# Designing a nanobody against an integrase family protein

The target is an integrase family protein from Pseudomonadota, possibly a single domain of it: MKTLSHSLEDYLALRRALGFKMNDAQRLLSRFLVFLEQQGSAHITSELALQWATQSPTTSPAEGARRLTLVRGFARFRAAIDPQTQIPAIGLLSARPPSVSG

The starting nanobody, numbered sequentially along the chain: QVQLVESGGGLVRPGGSLRLSCAASGSSIDDYVMGWYRQAPGKQRELVARILDERDTIYADSVKGRFTISRDNAKNAVYLQMNSLKPEDTAVYYCNAIDLFKLNKKYWGQGTQVTVSS

A model of the two together, with the target as the first chain:
């Protein structure tokens, strides 16, 4: 089975062939793969995607949603060769609005 | 197999605006790169705009700053907002879908006429 890194290279190459630069996607998804390794996971999971997307206190809700959108696209691609892939659901970040001060 | 139907074309004065819509059916557009092409009489079909997602877009130089492509995956639709229209924008506009998982599979709509004239 291809490594997650090799899958990411293939994922980006397909989109670059259509003219998209994919520099931000490469940067962010590479960081996500490092996070997965640090957590000891060989597979994309919805829980780890959510943890990574919301781990930094400086990550805005909009940036968190963007991170989950990027992971979701890559996870759909990875799922073709790794049946243990979990694809983060749309709405995972805000399944129920919390009460917040401020 | 995705089917694409364009709408929103028409006759407009120079400087005016139109919004083209492309309704997709048969498949979700989530897995497609969506685009708009145009073909003027006697010319080859040319790329106008292409969108992967809201942050990854490509525009022909001739339309940059005037046209905006967008997609709404929930409605399975793609749009082209055309502002500051010029007579040179007169063409048949085609919606296009490129399958990201089935290498080089491309799908086309039947087109909608845009005419920019005084």
């Amino acid at each position: 089975m291809k490594t997650l890194s090799h899958s990411l290279e293939d994922y980006l190459a397909l989109r670059r062939a259509l003219g998209f630069k994919m520099n931000d996607a490469q940067r962010l998804l590479s960081r996500f793969l490092v996070f997965l390794e640090q957590q000891g996971s060989a597979h994309i999971t919805s829980e780890l995607a959510l943890q990574w997307a919301t781990q930094s206190p400086t990550t805005s809700p909009a940036e968190g949603a963007r991170r989950l959108t990027l992971v979701r696209g890559f996870a759909r691609f990875r799922a073709a060769i790794d049946p243990q892939t979990q694809i983060p659901a749309i709405g995972l970040l805000s399944a129920r609005p919390p009460s917040v001060s401020g | 197999q995705v089917q694409l139907v364009e709408s929103g074309g028409g006759l407009v004065r120079p400087g005016g605006s139109l919004r083209l819509s492309c309704a997709a059916s048969g498949s979700s557009i989530d897995d497609y790169v969506m685009g708009w092409y145009r073909q003027a009489p006697g010319k080859q079909r040319e790329l106008v705009a292409r969108i992967l997602d809201e942050r990854d877009t490509i525009y022909a130089d001739s339309v940059k700053g005037r046209f905006t492509i967008s997609r709404d995956n929930a409605k399975n639709a793609v749009y082209l907002q055309m502002n500051s229209l010029k007579p040179e924008d007169t063409a048949v506009y085609y919606c296009n879908a490129i399958d990201l998982f089935k290498l080089n599979k491309k799908y086309w709509g039947q087109g909608t006429q845009v005419t920019v004239s005084s």

All structures and binding outcomes here are computed predictions, not measurements.

1. After D30L+L100N, the binder is predicted to bind more tightly. In CDR1, D30 only grazes target R76, whereas leucine rests against it. In CDR3, N100 keeps the old leucine's contact with target R15 and adds hydrogen bonds to it, one involving backbone. Binder F101 also gains target A80. Either mutation could be responsible, and both enter the baseline.

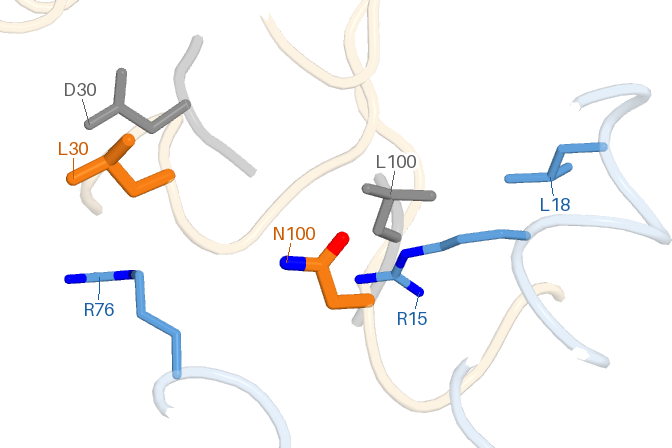
D30L and L100N near target R15, L18 and R76, with old side chains gray, new ones orange and target residues blue. Here and below, any dashes link polar atoms that lie close in one sampled model; the text follows the consensus of the predictions, so the two can differ.

2. R55L+I58Y is predicted to be far weaker than the baseline. Both sites are in CDR2, where R55 lies against target R66 and I58 covers target G19 and F20. Tyrosine may be too large for that loop surface, but the model finds no reliable pose in which to check. The baseline stands.

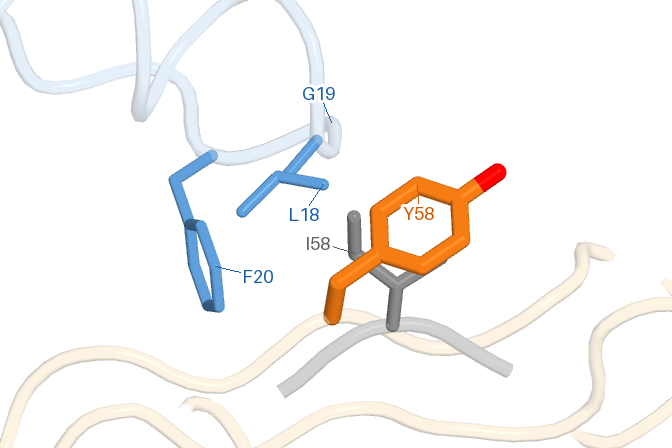
I58Y with target L18, G19 and F20.

3. With V33W+R55N, the modelled complex weakens greatly, and the pair is dropped. V33 in CDR1 fits against target L18 and F20, where an indole could well cause crowding. Without a dependable pose, I cannot separate that from the effect of asparagine facing target R66.

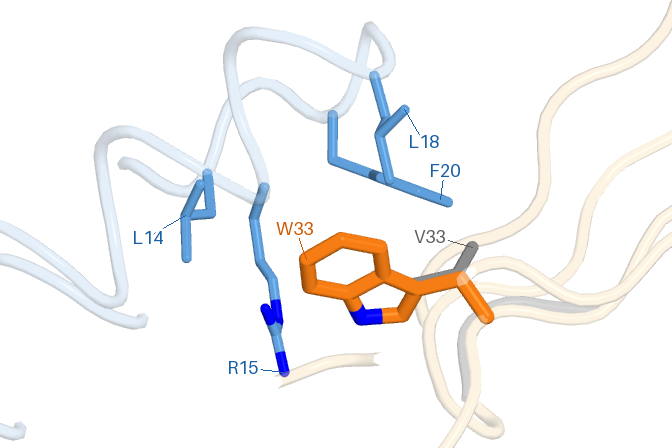
V33W laid onto the earlier design's pose, with target L14, R15, L18 and F20.

4. In this model, D56I+L103N appears to leave the binder much worse at binding. D56 in CDR2 lies against target F20, and L103 in CDR3 against target L14 and L18. One site loses a charge and the other turns polar, but the binder's placement is too uncertain to say which matters. Neither is kept.

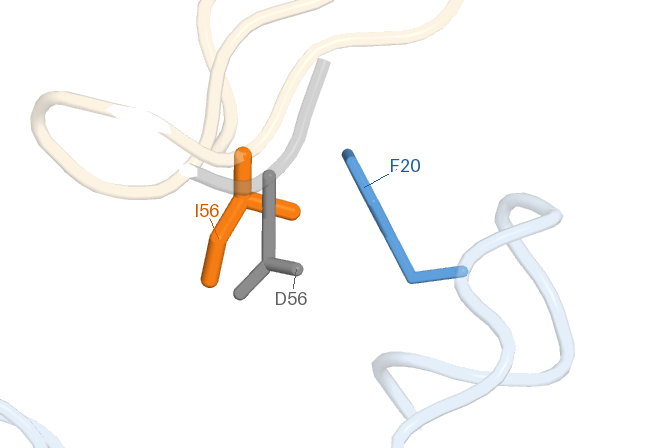
D56I laid onto the earlier design's pose, beside target F20.

5. With S28T, the target is expected to be held about equally tightly. Serine and threonine both just brush target R76 from CDR1, so the extra methyl seems to have little to do. The baseline keeps serine.

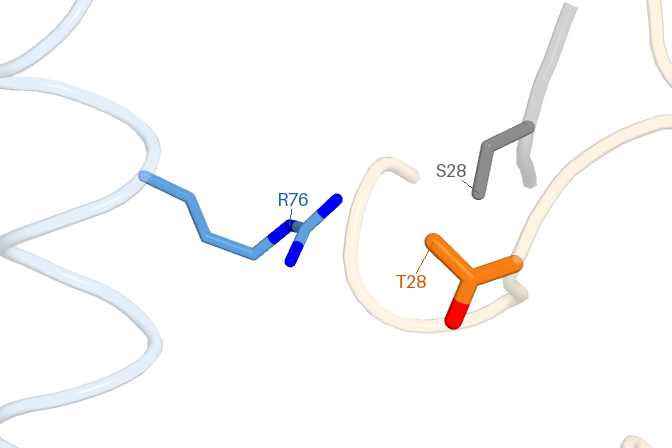
S28T beside target R76.

6. D31G+I51F leaves a far weaker binder in the prediction, with no trustworthy pose. Glycine removes the CDR1 salt bridge to target R76. I51 in CDR2 scarcely reaches target F20, so a phenylalanine there might instead disturb the nanobody's own packing. Both are discarded.

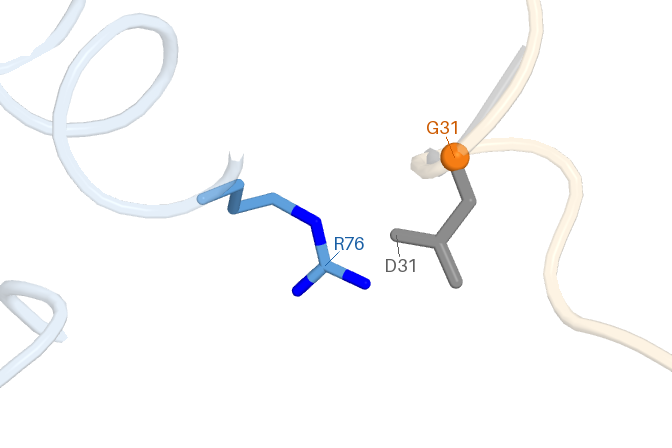
D31G laid onto the earlier design's pose, beside target R76.

7. After R50S+L103V, the binder is predicted to bind far more loosely, and the baseline stays. R50 in CDR2 hydrogen-bonds to the backbone of target L18 and lies across L18 and F20, a reach serine cannot match. Valine also shortens the side chain facing target L14 and L18. I suspect the lost arginine, but the mutations are confounded and no convincing pose emerges.

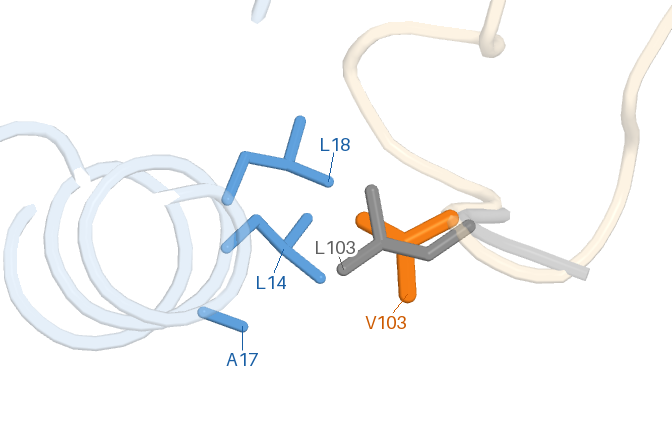
L103V laid onto the earlier design's pose, with target L14, A17 and L18.

8. Against the baseline, R55Y is predicted to be stronger and is carried forward. Arginine puts a positive charge next to target R66. Tyrosine keeps that contact without the repulsion and extends to target T69, while binder D53 gains T69 and binder N73 gains target I90. The ring may matter as well as the charge, since neutral leucine and asparagine fared badly here, though each came with a second mutation.

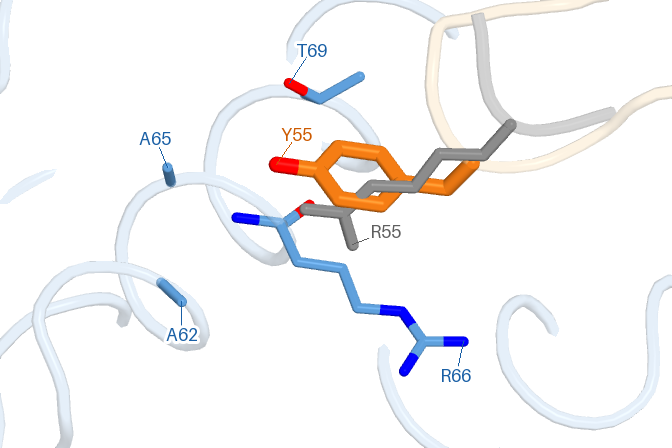
R55Y with target A62, A65, R66 and T69.

9. With I98L, the modelled complex holds about as before. Both isomers touch target L18 from CDR3, which suggests that this hydrophobic contact is indifferent to where the side chain branches. Isoleucine stays.

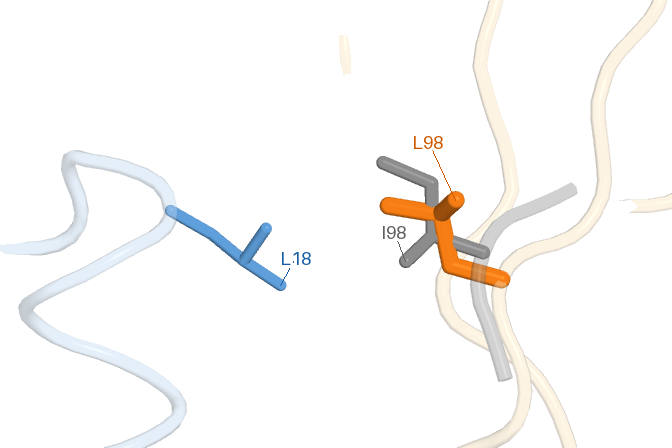
I98L beside target L18.

10. In this model, D31W appears to make the binder worse at binding. Tryptophan lies against target R76 and I87 but gives up the salt bridge to R76. The added surface apparently does not repay the lost charge pair, a reading consistent with the design containing D31G. Aspartate is retained.

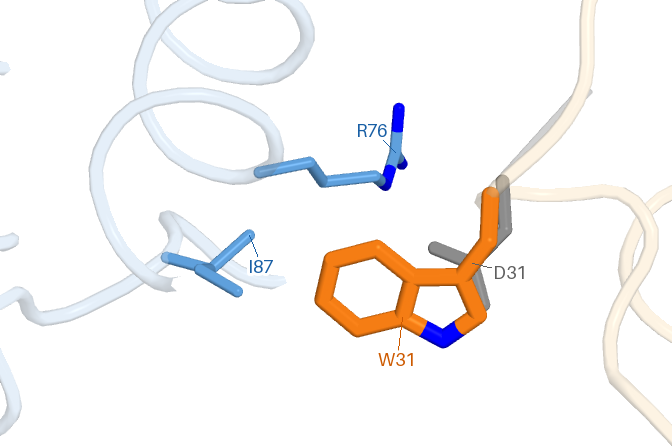
D31W with target R76 and I87.

11. Should L52A+F101L be adopted, the predicted hold on the target would be about the same. Alanine in CDR2 keeps target R15 and F20 but no longer reaches M22. Leucine at 101 touches target F77 and A80, as phenylalanine does. Both changes may be harmless, or they may offset each other. The baseline is unchanged.

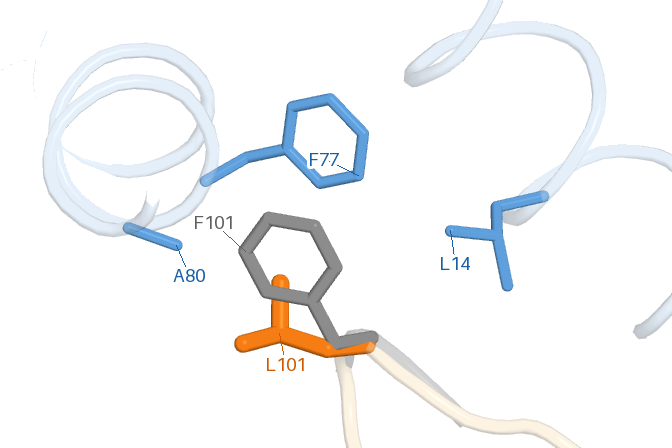
F101L with target L14, F77 and A80.

12. I58L+F101L makes a stronger binder in the prediction and becomes the baseline. L58 still covers target G19 and F20, and L101 still meets target F77 and A80, so the contacts do not explain the gain. A subtly better fit is plausible, but neither mutation is tested alone.

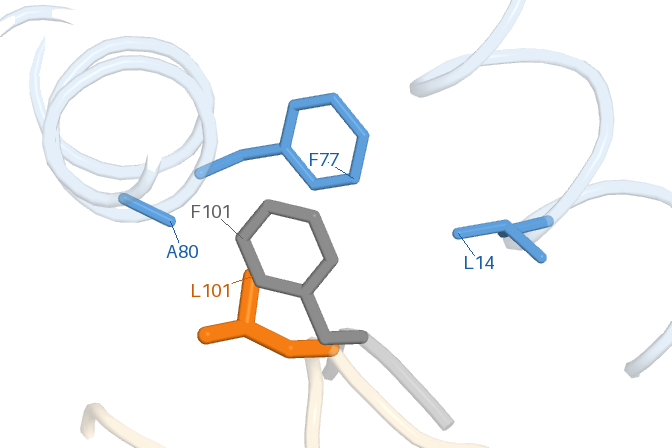
F101L, here paired with I58L, with target L14, F77 and A80.

13. After L30E+V33A, the binder likely binds more loosely in the model. L30 has been lying against target R76 and I90; glutamate gives up I90 and forms salt bridges with target R72 and R76. Alanine at 33 loses target F20 and hardly reaches L18. Binder L52 also loses target M22, and N100 loses a hydrogen bond to target R15. The new charge pairs seem not to make up for the poorer fit, and the pair is rejected.

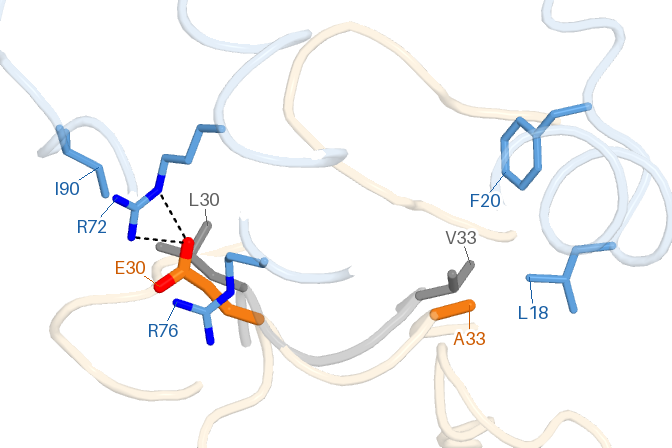
L30E and V33A with target L18, F20, R72, R76 and I90.

14. Compared with the baseline, L103G is predicted to be stronger. Leucine sits against target L14 and L18, whereas glycine makes no consistent contact. Binder N100 now takes over both leucines and hydrogen-bonds to the L14 backbone, while L101 leaves target A80. I infer that removing the side chain gives CDR3 room or flexibility to settle differently. Asparagine and valine may not allow this, although their partner mutations cloud the comparison. Glycine joins the baseline.

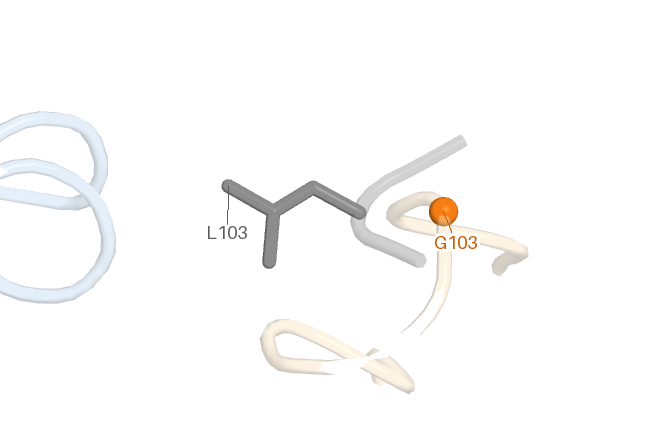
L103G, with the old binder laid onto the new pose and no target residue close enough to draw.

15. Owing to L30I+R50K, the modelled complex weakens. Isoleucine keeps the contact with target I90. Lysine keeps the hydrogen bond to the target L18 backbone and the contact with F20, but no longer packs against L18. Binder I98 loses L18 too, and N100 loses its packing against target L14. Around target R76, binder D31 adds packing and D99 a salt bridge, but K102 brings a like charge close. Arginine's broad guanidinium may seat the interface better, though L30I could contribute. Neither mutation is kept.

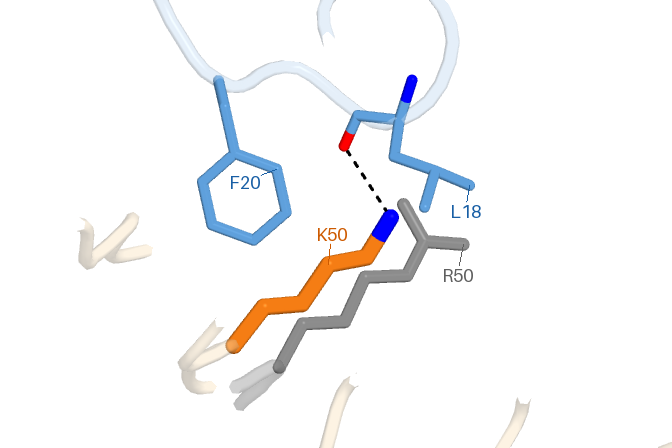
R50K with target L18 and F20.

16. In this model, L52R+L101V appears to leave the binder far worse at binding, with no credible pose. L52 touches target R15, F20 and M22, so arginine would bring a positive charge up to R15. L101 now spans target Y11, R15, R76 and F77, which valine may be too short to do. Either could explain the loss, and the baseline stands.

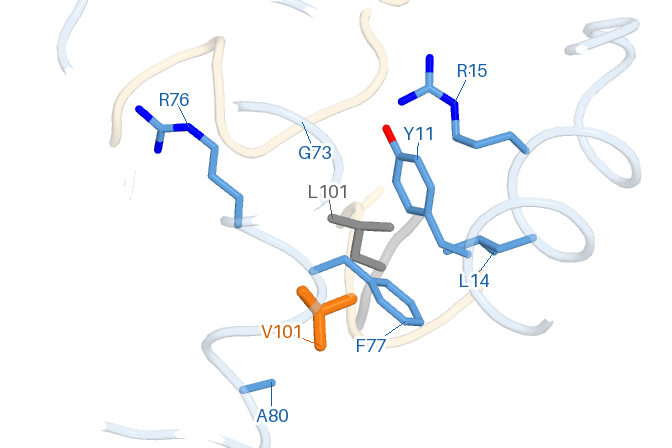
L101V with target Y11, L14, R15, G73, R76, F77 and A80.

17. With L30I+N100T, the target is expected to be held far more weakly. Threonine keeps a hydrogen bond to target R15 but loses the bond to the L14 backbone and the packing against L14 and L18. Binder N104 picks up L14 instead, and D31 adds packing against target R76. However, I30 now only skims target I90, D53 loses target T69, and Y55 loses both R66 and T69. The asparagine's amide may position the whole binder, although L30I is again not separated out. Both are rejected.

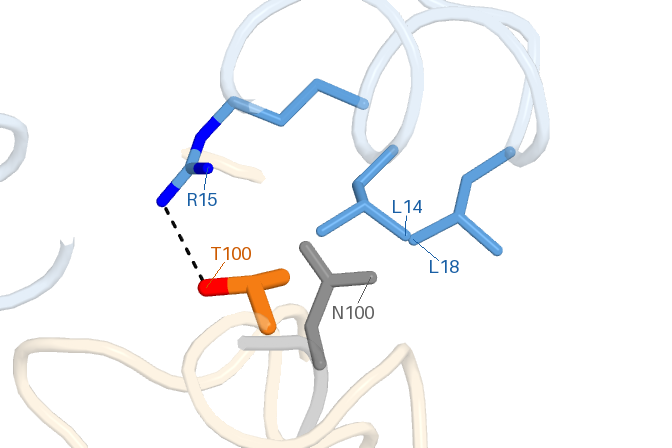
N100T with target L14, R15 and L18.

The best design comes from step 14 and carries D30L+R55Y+I58L+L100N+F101L+L103G. It has a confidently modelled interface and is predicted to bind far better than the starting nanobody: QVQLVESGGGLVRPGGSLRLSCAASGSSILDYVMGWYRQAPGKQRELVARILDEYDTLYADSVKGRFTISRDNAKNAVYLQMNSLKPEDTAVYYCNAIDNLKGNKKYWGQGTQVTVSS

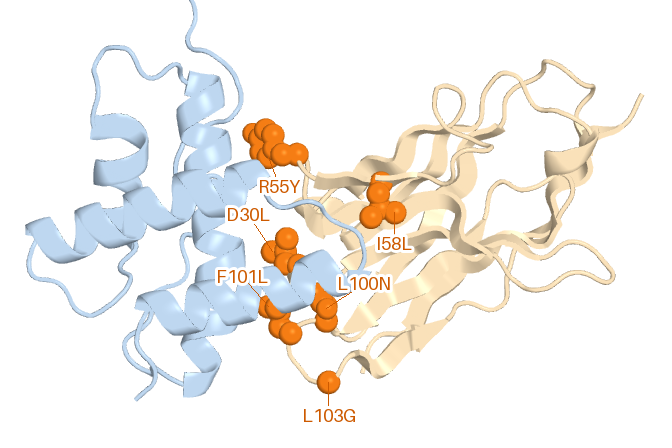
The final complex, with the target pale blue, the binder pale orange and side chains that differ from the start as orange spheres.

The predictions favor close, mostly aliphatic packing around target L18, G19 and F20, supplied by binder V33, L52, L58 and isoleucine or leucine at 98. Binder R50 adds a hydrogen bond to the L18 backbone, and D56 also touches F20. On the target's helices, they favor aspartate at binder position 31 to pair with R76, tyrosine at 55 against R66 and T69, and leucine at 30 against I90. In CDR3, they favor asparagine at 100 to bond with target L14 and R15, leucine at 101 near target Y11 and F77, and glycine at 103.

The clearest things to avoid, from single mutations, are trading the D31 salt bridge for bulk, placing arginine opposite target R66, and keeping leucine at 103. Paired mutations argue more tentatively against large rings at binder positions 33 and 58, alanine at 33, arginine at 52, valine at 101, and replacing R50 or N100. Extra salt bridges did not improve predicted binding in the designs that lost packing around target L18.